The target was a DUF4873 domain-containing protein from an Acidimicrobiia bacterium.

Target sequence: MSYQGYVRVIGEGGNILDVVEASLGAIDHPGHRWGGTMIVWSGGALDGKTMMVDLEVPGSFRAPALILPGPVSGKQRQVSVLGSGDSPFGS

Starting nanobody, numbered sequentially along the chain: QVQLQESGGGLVQPGGSLRLSCAASGLISDNNVTSWYRQAPGKERELVATTTGDGGYIQYADSVKGRFTISRDNAKNTVSLQMNSLKPEDTAVYYCNLLDIGTPNYKSYWGQGTQVTVSS

Computed backbone of the complex, before any changes:
Amino acid sequence: MSYQGYVRVIGEGGNILDVVEASLGAIDHPGHRWGGTMIVWSGGALDGKTMMVDLEVPGSFRAPALILPGPVSGKQRQVSVLGSGDSPFGS
Amino acid sequence: QVQLQESGGGLVQPGGSLRLSCAASGLISDNNVTSWYRQAPGKERELVATTTGDGGYIQYADSVKGRFTISRDNAKNTVSLQMNSLKPEDTAVYYCNLLDIGTPNYKSYWGQGTQVTVSS
């Protein structure tokens, strides 16, 4: 199962840090069963940061994830997503 | 190919200490997550500790918090687990895992494991 679309990125205090395009799918790993990539703007709230967040797929629950900075392309950066617990997509 | 080799396991009395090391060889991106897992007989493999390549995130299982410390030496591509105040419940095979997220397919690598036995 996979998800292509926008997600809300939720910070520690429950605030929305950004809304970004994501490509999420299954990962074969005991600690991270889902994840993928997000595309963020350079200089934004998520640029260059390793942090725990919650991700909200539209119409689903907020799921915890670790995000890590990836390669830059133009004014955008790829951000890696390592989900925890149940996948918030694919129902 | 990335290869991981654990070392430092052994037999120790309750209350003792051991230090595990995991040496990585091969082509590894800087963007990775390195973890220690353990598996006791008849149980599923469980997370013990994790750290990111940039050092920005560290997590421990509740059962080892305050007793175990994960650390990295990026110059040597080595991750260590200092285990203090060991209990019989810590007896397991300990595995090093590296999840390389510098590529789209998120490659995961496992070591062969090292046995830790805590017994009187």
């Amino acid at each position: 199962m996979s998800y292509q679309g926008y997600v809300r990125v939720i910070g520690e205090g429950g605030n929305i840090l950004d809304v970004v395009e994501a490509s999420l799918g299954a990962i074969d790993h005991p600690g991270h069963r889902w994840g993928g990539t997000m595309i963020v703007w350079s200089g934004g709230a998520l640029d260059g940061k390793t942090m725990m967040v919650d991700l909200e797929v539209p119409g689903s629950f907020r799921a915890p994830a670790l995000i890590l900075p990836g390669p830059v392309s133009g004014k955008q950066r790829q951000v890696s997503v390592l989900g925890s617990g149940d996948s918030p997509f694919g129902s | 190919q990335v290869q991981l080799q654990e070392s430092g396991g052994g037999l120790v009395q309750p209350g003792g200490s051991l230090r595990l090391s995991c040496a990585a060889s091969g082509l590894i991106s800087d963007n990775n997550v390195t973890s220690w897992y353990r598996q006791a007989p008849g149980k599923e493999r469980e997370l013990v500790a994790t750290t990111t390549g940039d050092g920005g995130y560290i997590q421990y299982a509740d059962s080892v918090k305050g007793r175990f410390t994960i650390s990295r030496d990026n110059a040597k591509n080595t991750v260590s687990l200092q285990m203090n105040s060991l209990k019989p419940e810590d007896t397991a095979v300990y595995y090093c895992n590296l999840l390389d997220i510098g590529t789209p397919n998120y490659k995961s690598y496992w070591g062969q494991g090292t046995q830790v036995t805590v017994s009187s």

All structures and binding effects here were computed, and none has been tested by experiment.

The first trial put isoleucine in place of Thr52 and histidine in place of Asp54 in the binder's CDR2, and alanine in place of Ile101 in CDR3. Thr52 had rested on target Leu68, Asp54 had hydrogen-bonded to target Thr50, and Ile101 had covered target Leu68, Ser80 and Leu82. With these substitutions, binding was predicted to weaken. No reliable pose emerged, though alanine probably left the two target leucines less well covered.

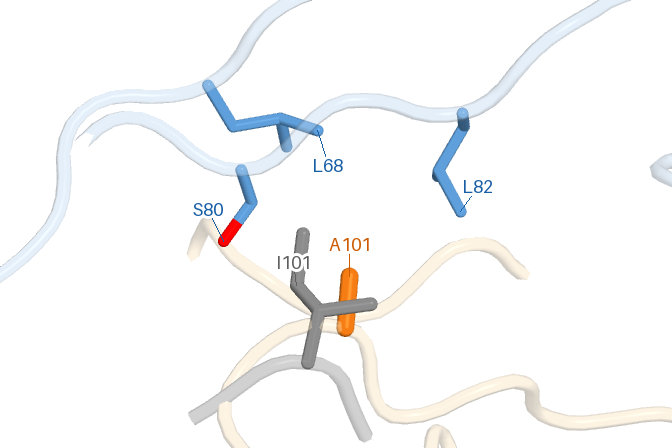
Alanine in place of Ile101 near target Leu68, Ser80 and Leu82, with old side chains gray, new ones orange and target residues blue throughout the close-ups. Here and below, any dashes link polar atoms that lie close in one sampled model; the description keeps to bonds found in a majority of the models.

Trial 2 used glycine in place of Asn31 in CDR1, tryptophan in place of Tyr57 in CDR2 and isoleucine in place of Leu99 in CDR3. Asn31 had grazed target Leu68, Pro69, Gly70 and Ser80. Tyr57 had lain against target Met52 and Leu66, and Leu99 against target His29 and Leu82. Versus the running best, the prediction was far worse. The complex could not be modelled confidently. Both hydrophobic swaps looked conservative, so shape may have mattered as much as hydrophobicity.

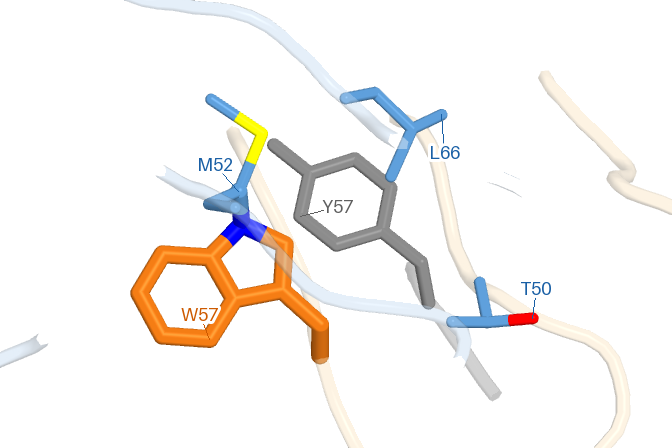
Tryptophan in place of Tyr57, with target Thr50, Met52 and Leu66.

Trial 3 had threonine in place of Asp30, leucine in place of Val33 and threonine in place of Ser108. In CDR1, Asp30 had lacked a steady partner while Val33 sat on target Leu82. Ser108 in CDR3 had brushed target His29. The thing to know about this set is that it strengthened the predicted interaction, and it became the running best. Thr30 stayed free, Leu33 kept the Leu82 contact, and Thr108 hydrogen-bonded to the backbone of target Asp28. That bond and the larger leucine were both plausible contributors.

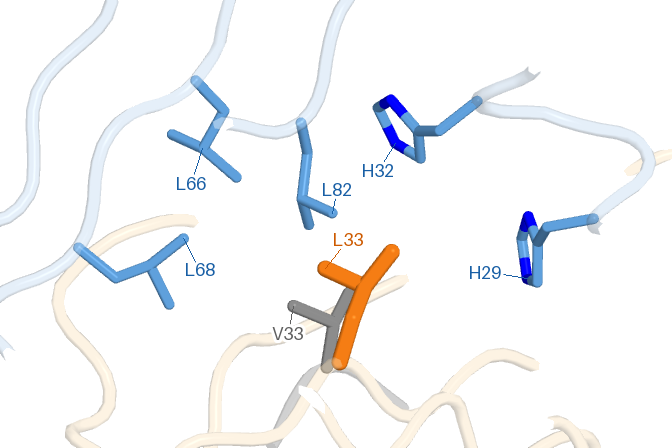
Leucine in place of Val33, with target His29, His32, Leu66, Leu68 and Leu82.

Trial 4 examined aspartate in place of Asn31, isoleucine in place of Thr52 and phenylalanine in place of Ile101. In the running best, Asn31 had hydrogen-bonded to target Ser80, Thr52 had met target Leu68, and Ile101 had spanned target Leu68 and Leu82. Predicted binding was greatly diminished, with no trustworthy pose. A charge beside this largely nonpolar patch, or crowding by the larger side chains, could have been responsible.

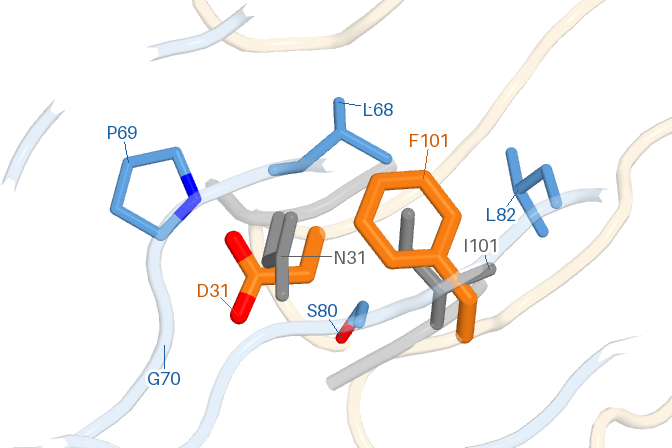
Phenylalanine in place of Ile101 and aspartate in place of Asn31, with target Leu68, Pro69, Gly70, Ser80 and Leu82.

Trial 5 combined alanine in place of Leu33, asparagine in place of Gly56, tyrosine in place of Leu99 and threonine in place of Ile101. The leucines and the isoleucine had all converged on target Leu82, while Gly56 in CDR2 had skimmed target Thr50. Modelled recognition of the target was much poorer than in the running best. The pose was uncertain, but shrinking, enlarging and adding polarity to the side chains around Leu82 all at once probably disrupted that cluster.

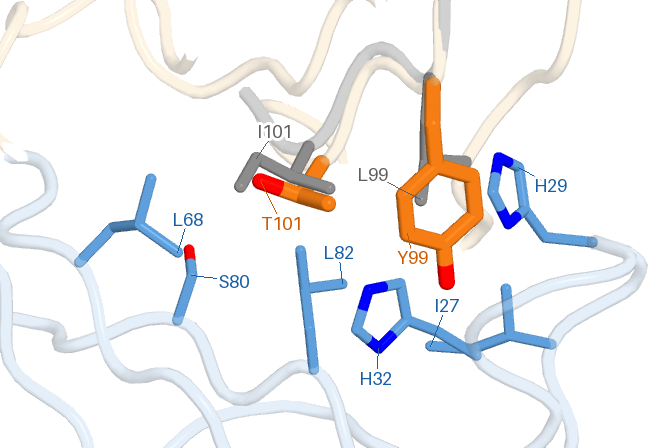
Threonine in place of Ile101 and tyrosine in place of Leu99, overlaid on the earlier pose near target Ile27, His29, Leu68 and Leu82.

Trial 6 introduced methionine in place of Leu33, alanine in place of Gly56 and histidine in place of Tyr106. Leu33 had touched target Leu82, and Gly56 had just reached target Thr50. Tyr106 in CDR3 had pressed against target Ile27, Gly36 and Leu82, with a hydrogen bond to the Gly36 backbone. With these changes, binding was expected to weaken. Met33 held on to Leu82 and Ala56 settled against Thr50. His106 kept Ile27 and Gly36, bond included, but lost Leu82, suggesting that a smaller, more polar ring filled the site less well.

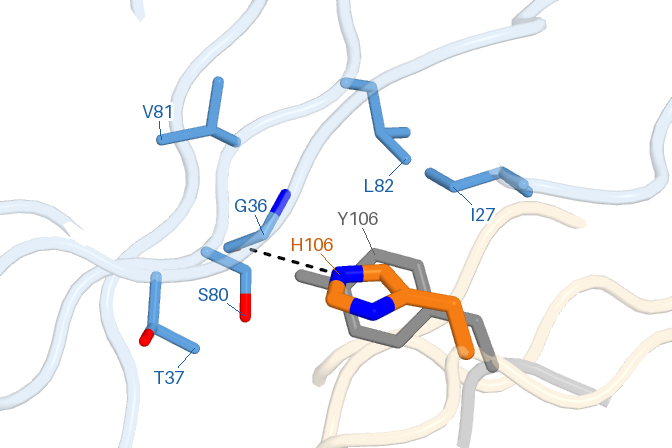
Histidine in place of Tyr106, with target Ile27, Gly36, Val81 and Leu82.

Trial 7 took aspartate in place of Thr52, glycine in place of Asp54 and valine in place of Leu99. The old residues had contacted target Leu68, target Thr50, and target His29 and Leu82, respectively. Against the running best, the computed result was far worse. No convincing pose was found. The set likely put a charge against a leucine, removed a hydrogen bond and shortened a central hydrophobic contact.

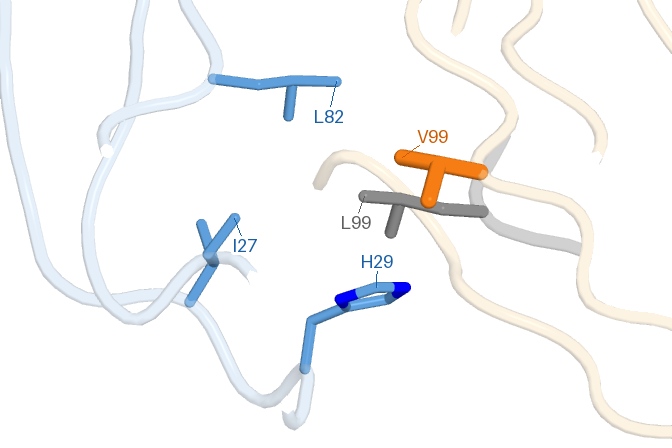
Valine in place of Leu99, with target Ile27, His29 and Leu82.

Trial 8 had aspartate in place of Asn31, serine in place of Thr52 and threonine in place of Tyr57. Asn31 had bonded to target Ser80, while Thr52 and Tyr57 had covered target Leu68, Met52 and Leu66 between them. This combination sharply weakened the predicted interaction and left the binder's placement unresolved. Both CDR2 substitutions removed nonpolar surface facing hydrophobic strand residues, which may explain it.

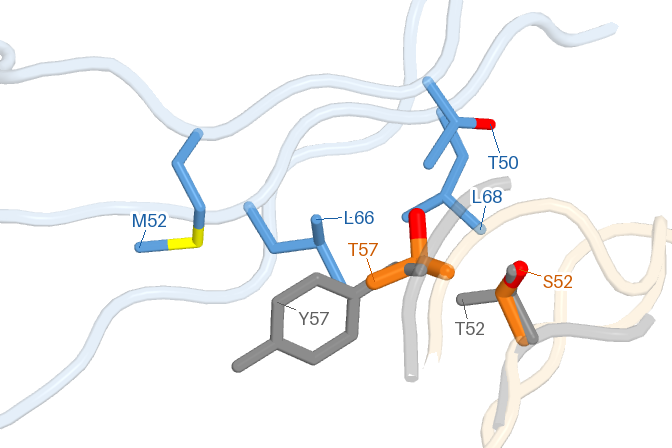
Threonine in place of Tyr57 and serine in place of Thr52, overlaid on the earlier pose near target Thr50, Met52, Leu66 and Leu68.

Trial 9 looked at CDR3, with arginine in place of Gly102, alanine in place of Pro104 and phenylalanine in place of Tyr106. Only the tyrosine had made steady contacts, with target Ile27, Gly36 and Leu82, including its bond to the Gly36 backbone. Predicted binding was enhanced, and all three substitutions were carried forward. Arg102 grazed target Pro71 and Ala104 grazed target Thr37. Phe106 kept the ring's packing without the hydrogen bond, while binder Ile101 lost Leu82. The hydroxyl was apparently dispensable, though the contacts did not clearly explain the gain.

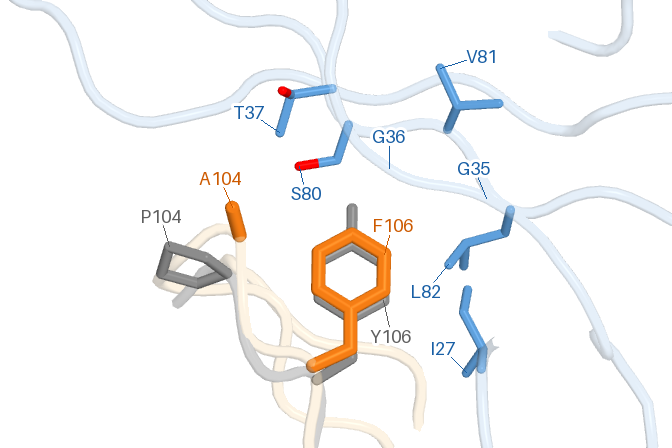
Phenylalanine in place of Tyr106 and alanine in place of Pro104, with target Ile27, Gly36, Thr37 and Leu82.

Trial 10 brought isoleucine in place of Asn31, histidine in place of Gly53, glycine in place of Thr103 and threonine in place of Lys107. Asn31 had by then been bonding to the backbone of target Pro69, and the others had no consistent partner. Modelled recognition improved, making this variant the running best. Ile31 lay on target Leu68, Gly103 skimmed target Thr37, Gln78 and Ser80, and His53 and Thr107 made no steady contact. Binder Ile101 moved from Leu68 back to Leu82, and binder Thr108 gained packing against target His29. Trading a shifting hydrogen bond for hydrophobic contact may have helped.

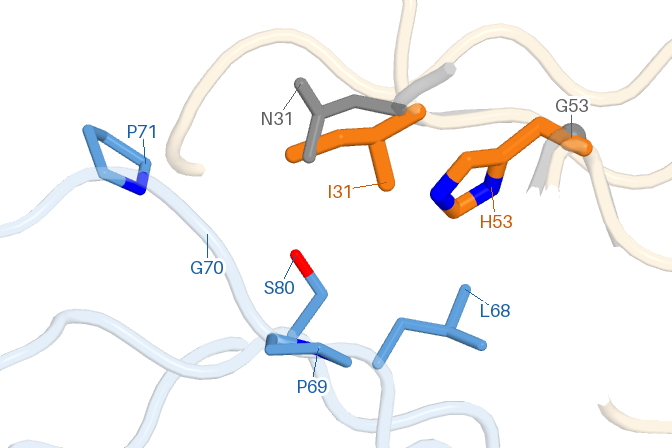
Isoleucine in place of Asn31 and histidine in place of Gly53, with target Leu68, Pro69, Gly70, Pro71 and Ser80.

Trial 11 put asparagine in place of Asp54, arginine in place of Gly56 and arginine in place of Tyr57. The first two positions had faced target Thr50, and the tyrosine had lain on target Met52 and Leu66. With this CDR2, binding was predicted to weaken greatly. Yet Asn54 kept the Thr50 hydrogen bond, Arg56 leaned on Thr50, and Arg57 still reached Met52 and Leu66. Only binder Thr108's packing on target His29 was lost. The contacts explained little, although arginine was probably a poor substitute for a ring on that nonpolar surface.

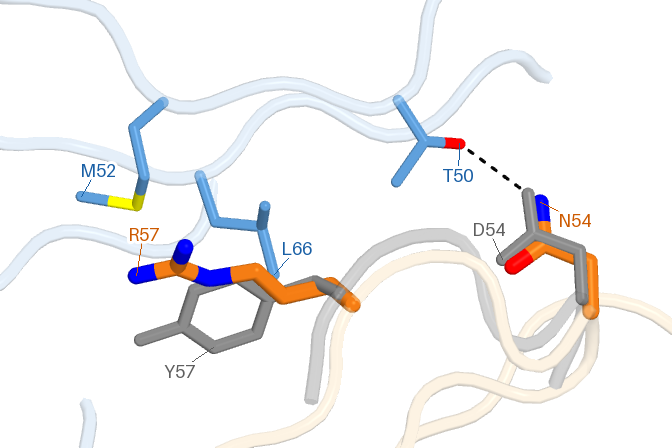
Arginine in place of Tyr57 and asparagine in place of Asp54, with target Thr50, Met52 and Leu66.

Trial 12 used valine in place of Ile31, valine in place of Leu33, glycine in place of His53 and tyrosine in place of Phe106. Ile31 had rested on target Leu68, Leu33 on target Leu82, and Phe106 on target Ile27, Gly36 and Leu82. His53 had no steady partner. Relative to the running best, the prediction was far worse. Val31 kept Leu68, Gly53 stayed free, and Val33 only brushed Leu68 and Leu82. Tyr106 retained the packing and added bonds to the backbones of target Gly36 and Val81. Those bonds apparently could not offset the other changes, possibly the looser CDR1 packing.

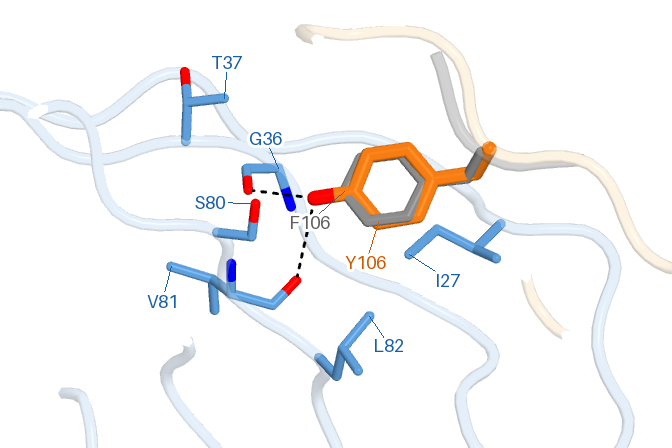
Tyrosine in place of Phe106, with target Ile27, Gly36, Val81 and Leu82.

Trial 13 had valine in place of Ile31, isoleucine in place of Asp54 and aspartate in place of Tyr57. The old side chains had met target Leu68, target Thr50, and target Met52 and Leu66, respectively. The upshot was a much weaker predicted interaction, with no dependable pose. CDR2's chemistry was probably backwards, offering a hydrocarbon to Thr50's hydroxyl and a charge to the hydrophobic pair.

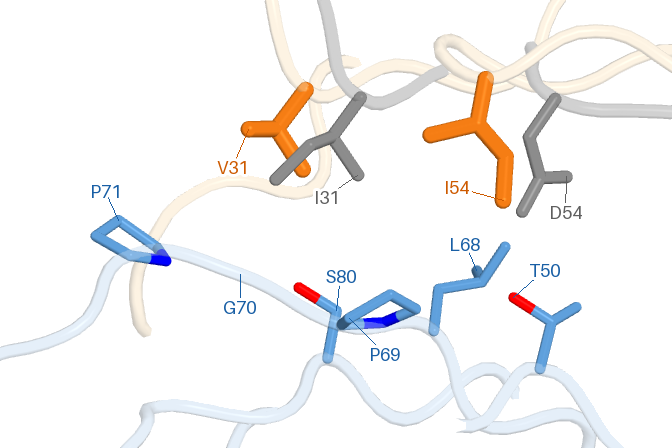
Valine in place of Ile31 and isoleucine in place of Asp54, with target Thr50, Leu68 and Pro69.

Trial 14 examined glutamine in place of Asp54, threonine in place of Asn97 and glutamine in place of Leu99. Asp54 had hydrogen-bonded to target Thr50 and Asn97, in CDR3, to target His29. Leu99 had bridged target His29 and Leu82. Computed binding was severely diminished, and the binder could not be placed with confidence. Altering the reach of both hydrogen-bonding residues while bringing an amide against Leu82 may have been too much.

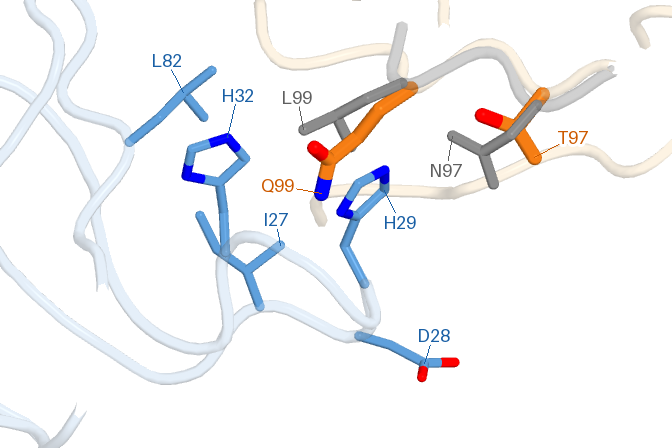
Glutamine in place of Leu99 and threonine in place of Asn97, overlaid on the earlier pose near target Ile27, His29 and Leu82.

Trial 15 combined valine in place of Ile31, threonine in place of Gly103, glycine in place of Ala104 and lysine in place of Thr107. Ile31 had sat on target Leu68. Gly103 had lightly touched target Thr37, Gln78 and Ser80, Ala104 only Thr37, and Thr107 nothing steadily. Predicted recognition was poorer than in the running best. Val31 and Gly104 kept their partners, Thr103 brushed only Gln78, and Lys107 stayed free. With so little contact change, a smaller side chain at 31 or altered CDR3 flexibility were only guesses at the cause.

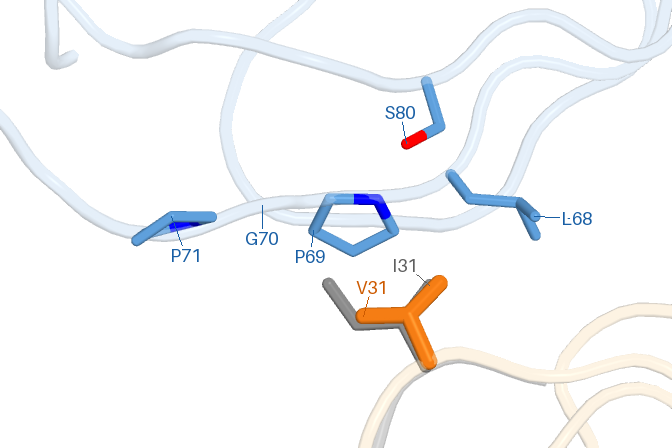
Valine in place of Ile31, with target Leu68, Pro69, Gly70, Pro71 and Ser80.

Trial 16 introduced leucine in place of Ile31, glutamine in place of Gly56 and glutamate in place of Asn97. The old residues had, in turn, rested on target Leu68, skimmed target Thr50 and bonded to target His29. With these in place, binding was expected to weaken. Even so, Leu31 reached both Leu68 and target Pro69, Gln56 lay against Thr50, and Glu97 packed against His29 while keeping the bond. The contacts did not account for the loss, though partly burying a glutamate could have carried a cost.

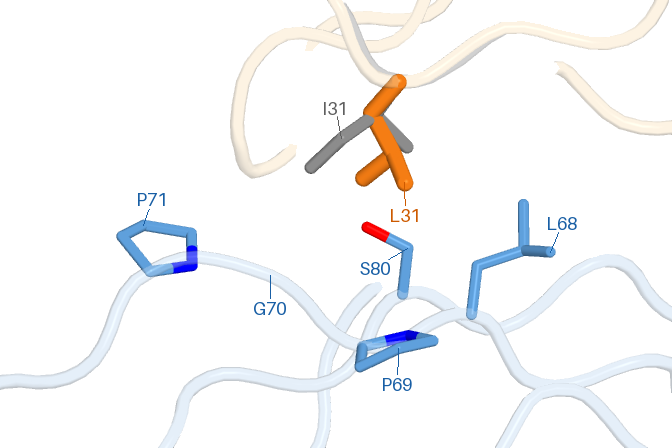
Leucine in place of Ile31, with target Leu68, Pro69, Gly70, Pro71 and Ser80.

Trial 17 took lysine in place of Leu33, leucine in place of Tyr57, valine in place of Leu99 and isoleucine in place of Phe106. Leu33, Leu99 and Phe106 had surrounded target Leu82, and Tyr57 had covered target Met52 and Leu66. Compared with the running best, the computed outcome was far worse, without a credible pose. Adding a charge to the Leu82 cluster while shrinking its neighbours and removing both rings probably undid the packing.

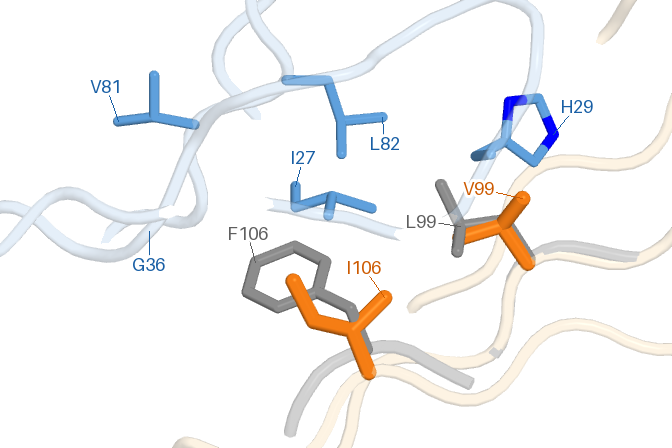
Isoleucine in place of Phe106 and valine in place of Leu99, overlaid on the earlier pose near target Ile27, His29, Gly36 and Leu82.

Trial 18 had lysine in place of Ile31, glycine in place of Asp54 and glutamate in place of Gly56. Ile31 had contacted target Leu68, Asp54 had bonded to target Thr50, and Gly56 had grazed that same threonine. Together the substitutions weakened the predicted interaction. Lys31 only brushed target Pro69, Gly54 had no steady partner, and Glu56 rested on Thr50. Binder Leu33 also lost target Leu82 and binder Thr52 lost Leu68, suggesting that the loosening spread beyond the substituted positions.

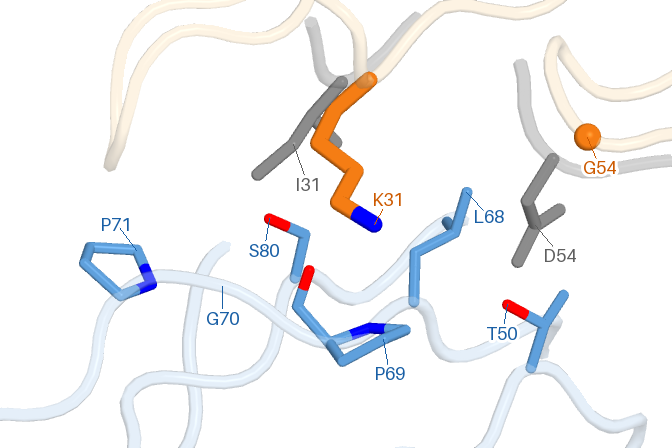
Lysine in place of Ile31 and glycine in place of Asp54, with target Thr50, Leu68 and Pro69.

Trial 19 examined alanine in place of Gly56, methionine in place of Tyr57, valine in place of Ile101 and arginine in place of Thr108. Gly56 had been near target Thr50, Tyr57 on target Met52 and Leu66, and Ile101 on target Leu82. Thr108 had bonded to the backbone of target Asp28 and leaned on target His29. Predicted binding was greatly diminished, and the pose was unreliable. Losing the ring, trimming the isoleucine and replacing the compact threonine could each have contributed.

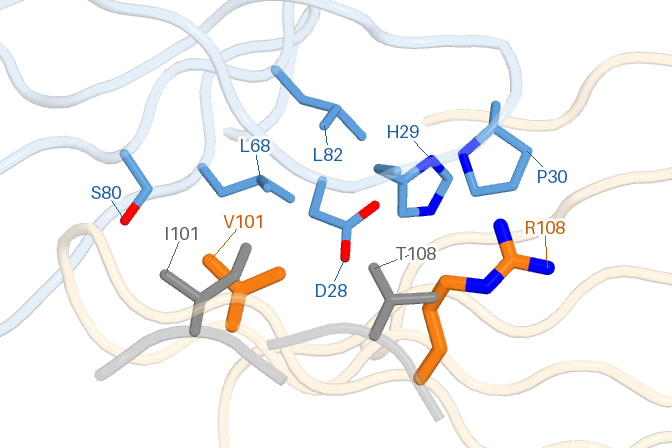
Arginine in place of Thr108 and valine in place of Ile101, with target Asp28, His29, Leu68 and Leu82.

The best design overall came from trial 10 and included the substitutions from trials 3 and 9. It was predicted to bind far better than the starting nanobody, with a confidently modelled interface.

Final sequence: QVQLQESGGGLVQPGGSLRLSCAASGLISTINLTSWYRQAPGKERELVATTTHDGGYIQYADSVKGRFTISRDNAKNTVSLQMNSLKPEDTAVYYCNLLDIRGANFTTYWGQGTQVTVSS

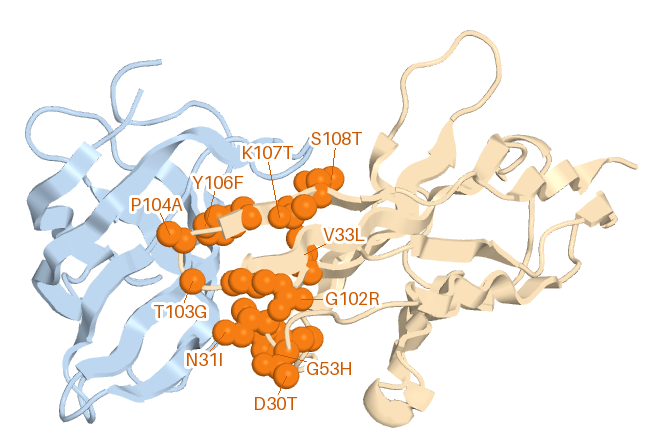
The whole final complex, with the target pale blue, the binder pale orange and side chains that differ from the start as orange spheres.

Every trial changed several residues, so no single substitution was proven responsible. Overall, the predictions favored close hydrophobic coverage of the target's strands. Binder Leu33, Leu99, Ile101 and Phe106 enclosed target Leu82, with Phe106 also reaching target Ile27 and Gly36. Binder Ile31 and Thr52 covered target Leu68, and the ring of binder Tyr57 covered target Met52 and Leu66. Every variant that replaced Tyr57 or Leu99 was predicted to be far worse.

Around that core, the predictions favored short polar side chains: binder Asp54 for target Thr50, Asn97 for target His29, and Thr108 for the backbone of target Asp28. The binder's framework residues Tyr37 and Trp110 rested on target Pro30 and were never varied. The predictions disfavored sets that put charges at binder positions 31, 33, 52 or 57, reshaped Leu99 or Ile101, or added a side chain at Gly56, and they did not reliably reward extra hydrogen bonds or contacts.